Interviewer: The target is UPF0235 protein BMS_0696 from Halobacteriovorax marinus: MQAYKIECSDSYLSFELNIWAKPGAKVEKSIVGDEGEIIIYIKERPIDGQANKAFIKYLAAQLSITKSSVSLSRGSKSRFKRFSFQFTFTDRKDFDYYFKKINLFLNND

The starting binder is a nanobody, numbered sequentially along its chain: QVQLVESGGGSAQPGGSLRLSCAVSGSTSNIIAMGWFRQAPGKQRELVARIYSLDGSTNYADSVKGRFTISRDNGWNTVYLQSNSLKPEDSAVYYCNVDKTTEIRVNLYSYWGQGTQVTVSS

Modelled complex:
Amino acid sequence: MQAYKIECSDSYLSFELNIWAKPGAKVEKSIVGDEGEIIIYIKERPIDGQANKAFIKYLAAQLSITKSSVSLSRGSKSRFKRFSFQFTFTDRKDFDYYFKKINLFLNND
Amino acid sequence: QVQLVESGGGSAQPGGSLRLSCAVSGSTSNIIAMGWFRQAPGKQRELVARIYSLDGSTNYADSVKGRFTISRDNGWNTVYLQSNSLKPEDSAVYYCNVDKTTEIRVNLYSYWGQGTQVTVSS
């Protein structure tokens, strides 16, 4: 739904994700808005980049990936943020492993 | 939407060759990967070969390396599996697979053919 710039080879998969950021919320969650946008709520307040780290942590948890696979590429000081994801394949975590995880995240959560 | 039709299956002797083809109808834009999978009776479906659209790189199952070659035409309308030095354990239903995304809102889609039987006599 909201991922773009998908690149994939025999050794890696990468994509970007645009979100609307809602720091300082009572609960952590993600929803899809009326226009298909991804809205992510985190508890951390937008102080000294702590919220940006919390969004990375949240996204990594939702996809069951390491935080090092997720980086903020745009919108450090904006409620509209772009995150970059990069996965290097291993014998156990290959193309099919990541394709399934991303598909579940984009289509159902 | 994408529809996939496999052809080129059939019977072969050990050491023989078959060339499988998969015709892709519908939009071939935004293809991430195309591949061949196989399933023998009582076994799980397994990857045989995959080719990636970004750079043309490939993956092969260890059991087919050096014997099978995946390729495609310039327009991604057809993907091929050249299957050489065939063995009885290569007998299976072979499925074509296309994984793609959309241009504006990226969703991930996986499309499968109905399969073509390959039988290598023992």

Designer: Every structure and outcome here comes from prediction, not measurement.

Interviewer: How would valine in place of the binder's Ser57, in CDR2, change engagement with the target?

Designer: It greatly weakens predicted engagement. Ser57 rests against target Asp10 and hydrogen-bonds to its backbone, which a valine side chain cannot do. That may be the cause, but the mutant has no reliable pose to inspect.

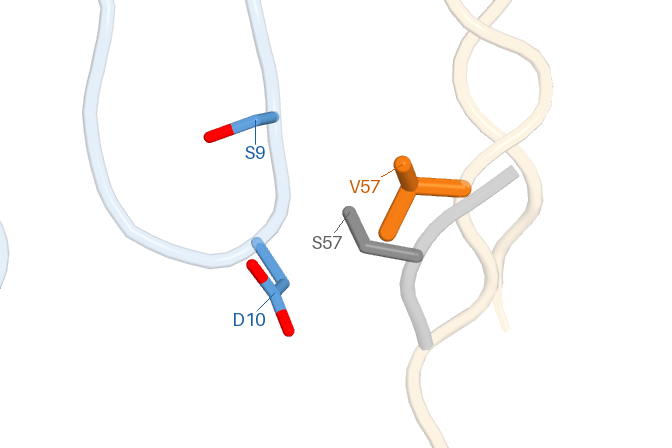
Valine (orange) in place of Ser57 (gray), with target Ser9 and Asp10 (blue). Only one of the repeated predictions is pictured each time, with dashes for its possible hydrogen bonds; the description keeps to bonds found in a majority of the models.

Interviewer: Does lysine in place of Thr58 enhance binding?

Designer: No, predicted binding is about the same, so threonine stays. Either CDR2 residue only grazes target Asp10, and the added charge apparently finds no close partner.

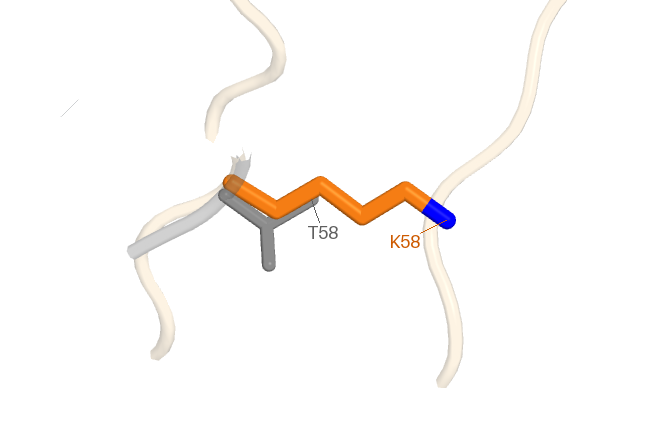
Lysine in place of Thr58, with no target residue near enough to draw.

Interviewer: Is combining phenylalanine in place of Tyr52, serine in place of Asp99 and proline in place of Glu103 likely to hurt?

Designer: No, it should help, and this becomes the best design so far. In CDR2, Phe52 keeps tyrosine's contacts with target Cys8, Ser9, Asp10 and Phe95. In CDR3, Ser99 still meets target Phe95 and Phe99 but removes a negative charge near target Asp96, while Pro103 brushes target Gln2. Relieved repulsion is plausible, though no substitution can take sole credit.

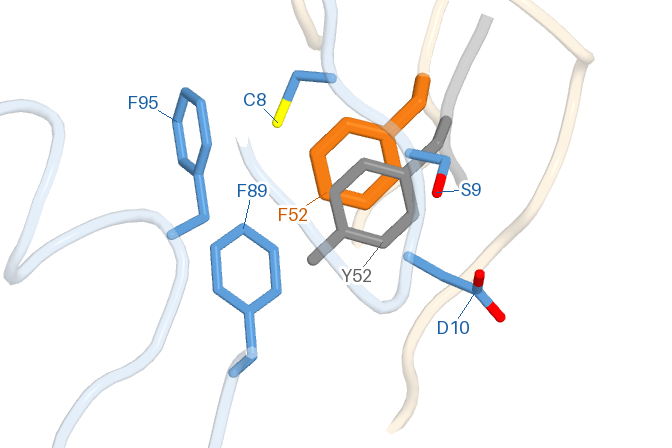
Phenylalanine in place of Tyr52, with target Cys8, Ser9, Asp10, Phe89 and Phe95.

Interviewer: Predict the consequence of serine in place of Asp55, lysine in place of Ser99 and threonine in place of Arg105.

Designer: Probably much weaker engagement. Ser55 sits more snugly against target Ser9, and position 105 stays peripheral. Lys99 keeps serine's neighbors, target Phe95 and Phe99, but binder Asn59 loses its hydrogen bond to target Asp10. A long, charged chain may fit that aromatic patch poorly, though the effects cannot be separated.

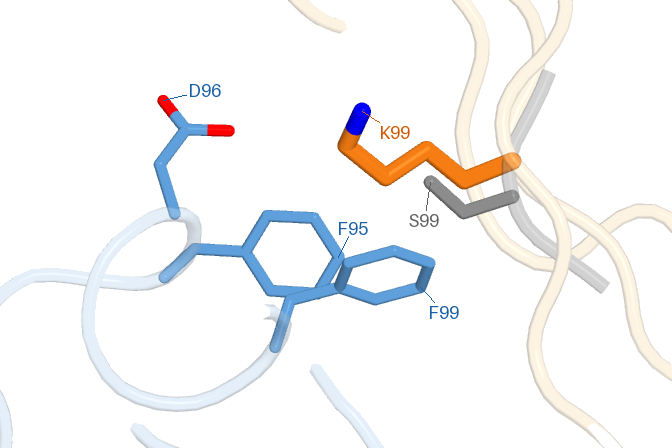
Lysine in place of Ser99, with target Phe95, Asp96 and Phe99.

Interviewer: Does glutamine in place of Ser110, in CDR3, undermine the best design so far?

Designer: Yes, it is predicted to. Glutamine leans on target Phe99, which serine only skims, but binder Ala33, Asn59 and Thr101 lose contacts. The longer side chain may nudge the binder out of position.

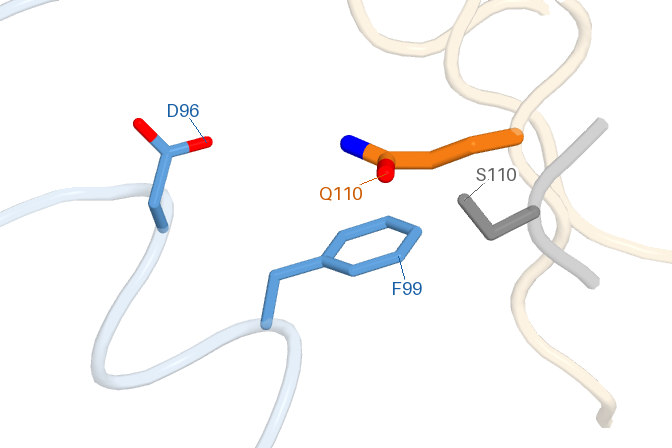
Glutamine in place of Ser110, with target Asp96 and Phe99.

Interviewer: How would methionine in place of Ala33, tyrosine in place of Asp55 and arginine in place of Asn59 change engagement?

Designer: They sharply weaken predicted engagement. Beforehand, Ala33 in CDR1 sits against target Phe95, Asp55 grazes target Ser9, and Asn59 hydrogen-bonds to the backbone of target Asp10. Each replacement is bulkier, suggesting crowding, but the mutant cannot be placed with confidence.

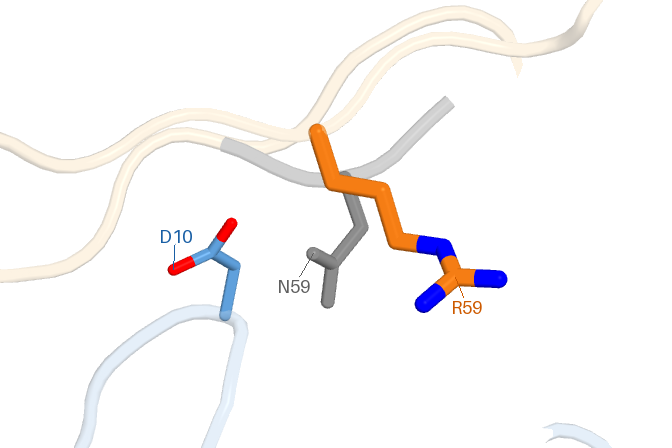
Arginine in place of Asn59, with target Asp10.

Interviewer: Does isoleucine in place of Val106, in CDR3, enhance binding?

Designer: No, it reduces predicted binding. Valine nestles among target Val32, Ile38 and Leu106. Isoleucine keeps Leu106 but shifts to target Tyr4 and Leu17, while binder Leu108 loses target Tyr4 and Leu106. Even this small enlargement seems to rearrange the hydrophobic packing.

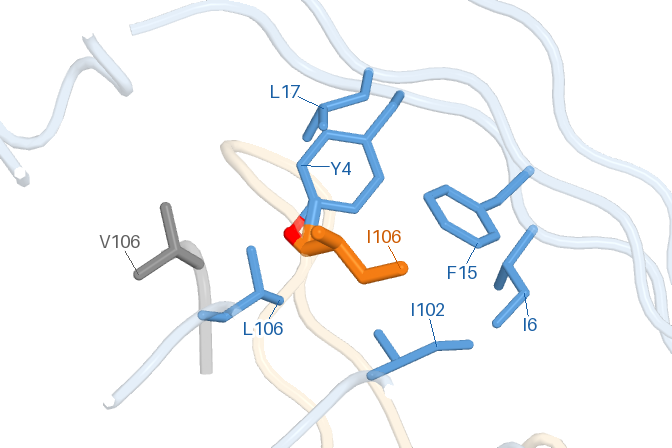
Isoleucine in place of Val106, the old binder overlaid on the new pose, with target Tyr4, Leu17 and Leu106.

Interviewer: Is leucine in place of Ile32, in CDR1, likely to hurt?

Designer: No, it should help, and it joins the best design so far. Both isomers touch target Ile6, Cys8, Phe95 and Phe99, so the contacts don't explain the gain. Branching farther from the backbone may suit this hydrophobic patch.

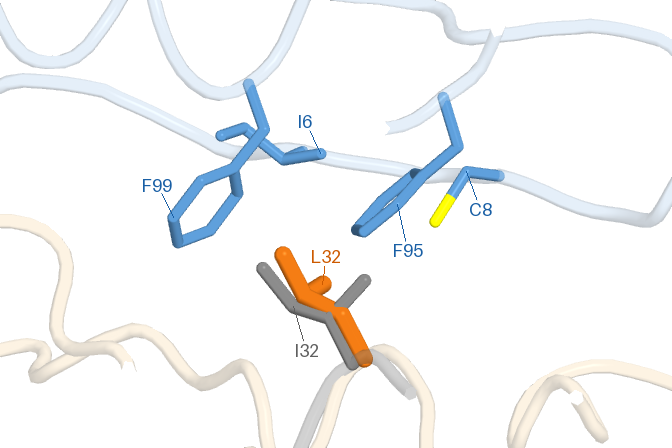
Leucine in place of Ile32, with target Ile6, Cys8, Phe95 and Phe99.

Interviewer: Predict the consequence of valine in place of Tyr109.

Designer: Probably weaker engagement. Either CDR3 residue hardly reaches target Phe99, yet binder Leu32 loses target Phe95 and Phe99. Tyrosine may help indirectly, by supporting the loops.

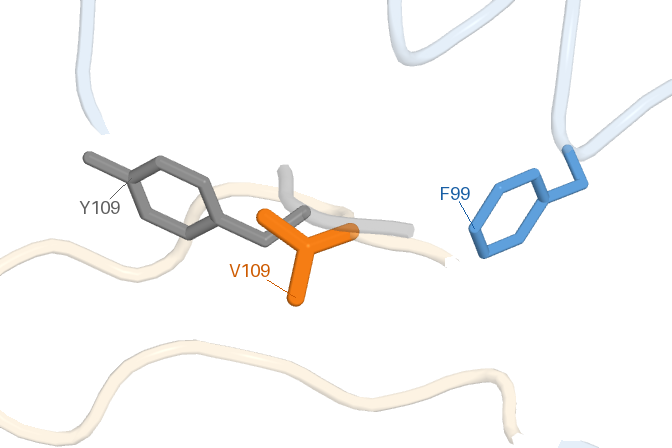
Valine in place of Tyr109, with target Phe99.

Interviewer: Does phenylalanine in place of Leu32 undermine what the best design so far does well?

Designer: Yes, severely, in the prediction. The ring keeps target Cys8, Phe95 and Phe99 but loses Ile6, and neighboring binder Ala33 comes off target Phe95. Isoleucine, leucine and phenylalanine are all hydrophobic, so size and shape probably decide here.

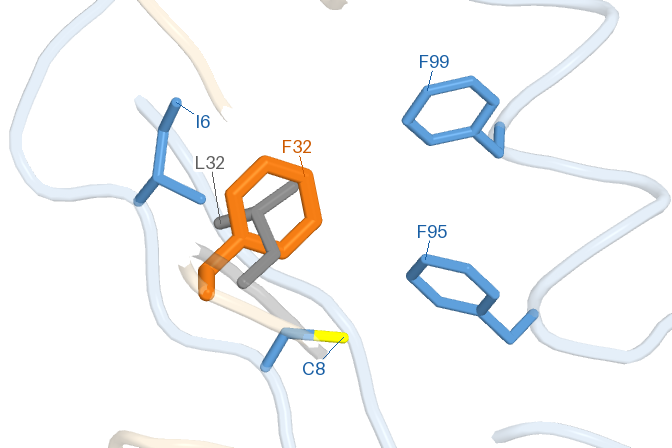
Phenylalanine in place of Leu32, with target Ile6, Cys8, Phe95 and Phe99.

Interviewer: How would isoleucine in place of Thr101, in CDR3, change engagement?

Designer: It strengthens predicted engagement and is carried forward. Threonine touches target Tyr4 and Ile6, isoleucine just Ile6. Binder Leu32 and Ala33 give up some packing, but binder Ser53 and Leu54 gain backbone-to-backbone hydrogen bonds with target Cys8. A fully nonpolar partner for Ile6 may seat the binder so that CDR2 pairs with that strand.

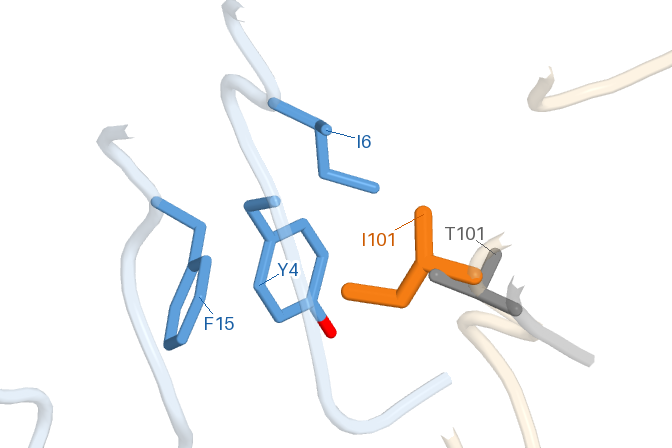
Isoleucine in place of Thr101, with target Tyr4, Ile6 and Phe15.

Interviewer: Does serine in place of Pro103 enhance binding?

Designer: No, it reduces predicted binding. Proline now lies against target Ala3 and makes backbone hydrogen bonds with it and target Gln2. Serine keeps only the bond to Ala3. Proline's rigidity may hold CDR3 against the target's N-terminus.

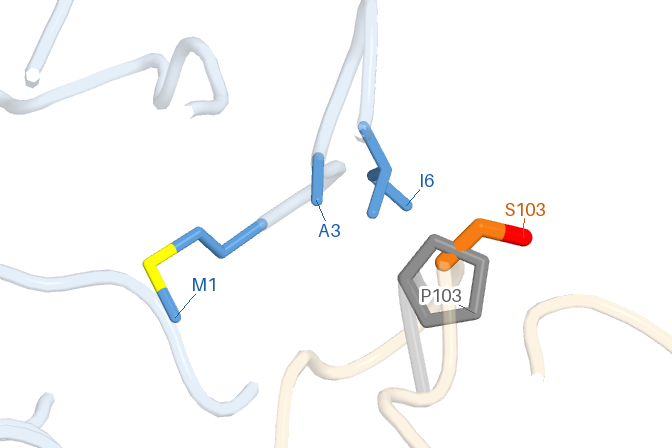
Serine in place of Pro103, with target Met1, Ala3 and Ile6.

Interviewer: Is a mutant with serine in place of Ile101, aspartate in place of Pro103 and isoleucine in place of Val106 likely to suffer?

Designer: Yes, it likely suffers badly. Ser101 scarcely reaches target Ile6, Asp103 has no lasting contact, and Ile106 trades target Gln2, Leu17 and Leu106 for Tyr4. CDR2's backbone bonds to target Cys8 also vanish. The substitutions may share the blame.

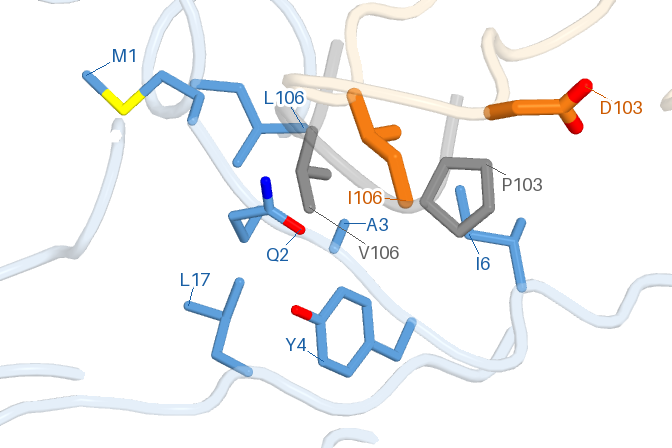
Isoleucine in place of Val106 and aspartate in place of Pro103, with target Gln2, Ala3, Tyr4, Leu17 and Leu106.

Interviewer: Predict the consequence of threonine in place of Asn59.

Designer: Probably no change, so asparagine stays. In the best design so far, this CDR2 residue only brushes target Asp10, as does threonine, so little seems at stake.

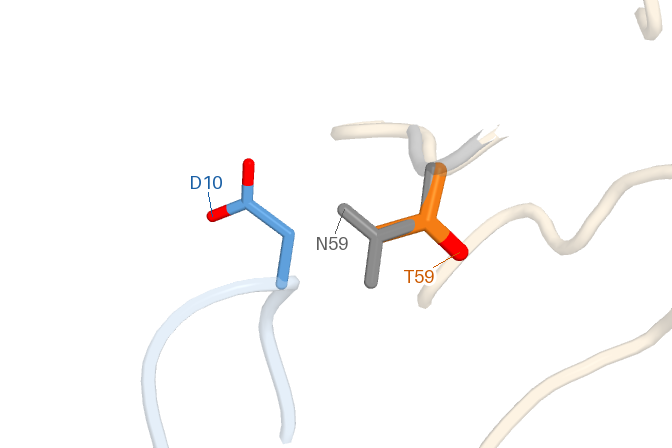
Threonine in place of Asn59, with target Asp10.

Interviewer: Does methionine in place of Leu54, in CDR2, undermine the best design so far?

Designer: Yes, predicted binding falls. Methionine keeps target Glu7, Cys8 and Ser9 but loses Tyr12, and neither it nor binder Ser53 retains the backbone bond to Cys8. Branched leucine may brace this pairing better than a flexible chain.

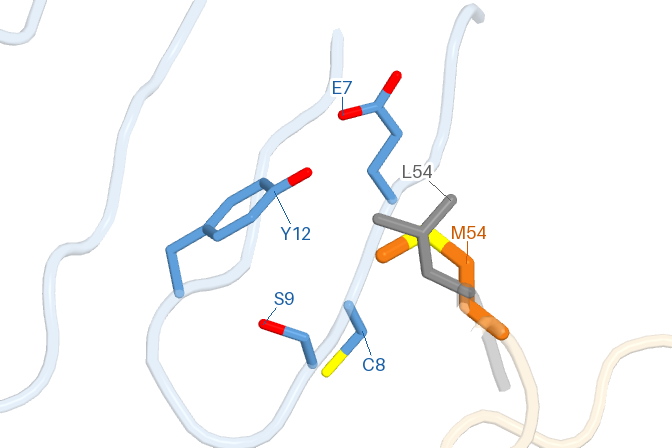
Methionine in place of Leu54, with target Glu7, Cys8, Ser9 and Tyr12.

Interviewer: How would serine in place of Leu108, in CDR3, change engagement?

Designer: It weakens predicted engagement. Leucine lies along the target's helix at Phe99 and Ile102, its backbone hydrogen-bonding to target Asn103. Serine holds none of these, and is presumably too small and polar for that surface.

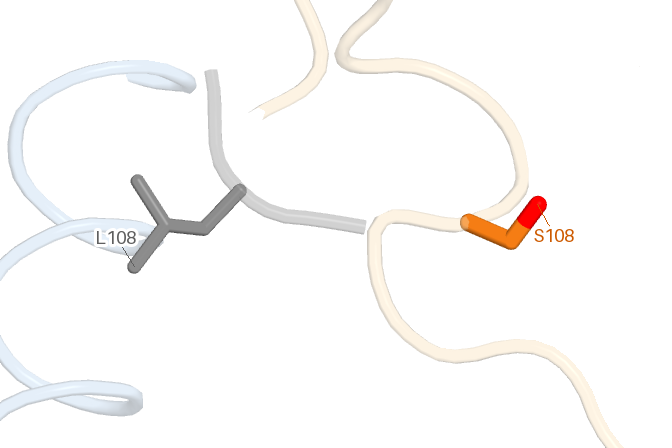
Serine in place of Leu108, the old binder overlaid on the new pose, with no target residue near enough to draw.

Interviewer: Does valine in place of Ile104 enhance binding?

Designer: No, predicted binding is essentially unaltered, and isoleucine stays. Either CDR3 residue just skims target Met1 and Gln2, so trimming it probably costs little.

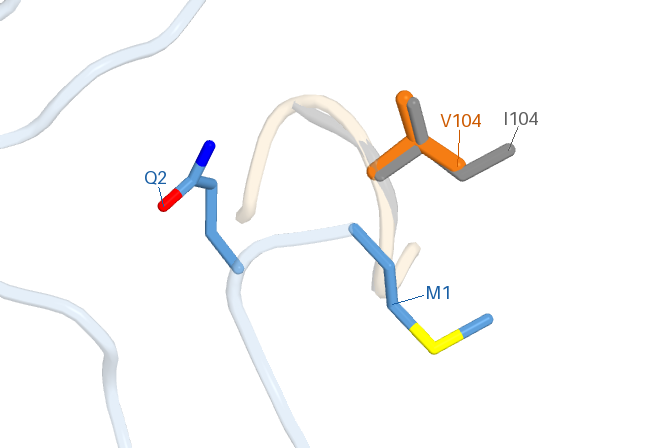
Valine in place of Ile104, with target Met1 and Gln2.

Interviewer: Which design is best overall?

Designer: The one carrying Leu32, Phe52, Ser99, Ile101 and Pro103. It is predicted to be far better than the start, with a confidently modelled interface: QVQLVESGGGSAQPGGSLRLSCAVSGSTSNILAMGWFRQAPGKQRELVARIFSLDGSTNYADSVKGRFTISRDNGWNTVYLQSNSLKPEDSAVYYCNVSKITPIRVNLYSYWGQGTQVTVSS

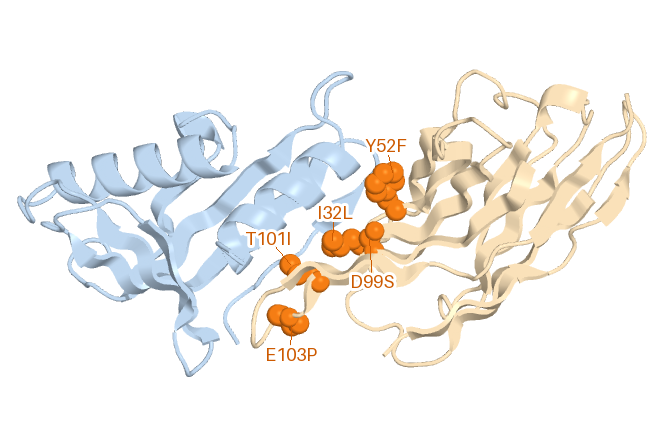
The final complex, with the target pale blue, the binder pale orange and the substituted side chains as orange spheres.

Interviewer: What does this target want from a binder?

Designer: The predictions favor closely fitted hydrophobic side chains combined with backbone hydrogen bonds. Binder Leu32 and Phe52 bridge target Cys8 and Phe95, while Leu54 lies along the target's strand and, with binder Ser53, bonds to its backbone. In CDR3, Ile101 covers target Ile6, rigid Pro103 holds the target's N-terminus, Val106 reaches target Leu17 and Leu106, and Leu108 meets the helix.

Among polar residues, they favor Ser57 bonding to target Asp10 and a small, neutral residue at binder position 99, while binder Arg50 keeps its salt bridge to target Asp96. They disfavor extra bulk at binder positions 32, 106 and 110, methionine at 54, valine at 57 or 109, and serine at 103 or 108.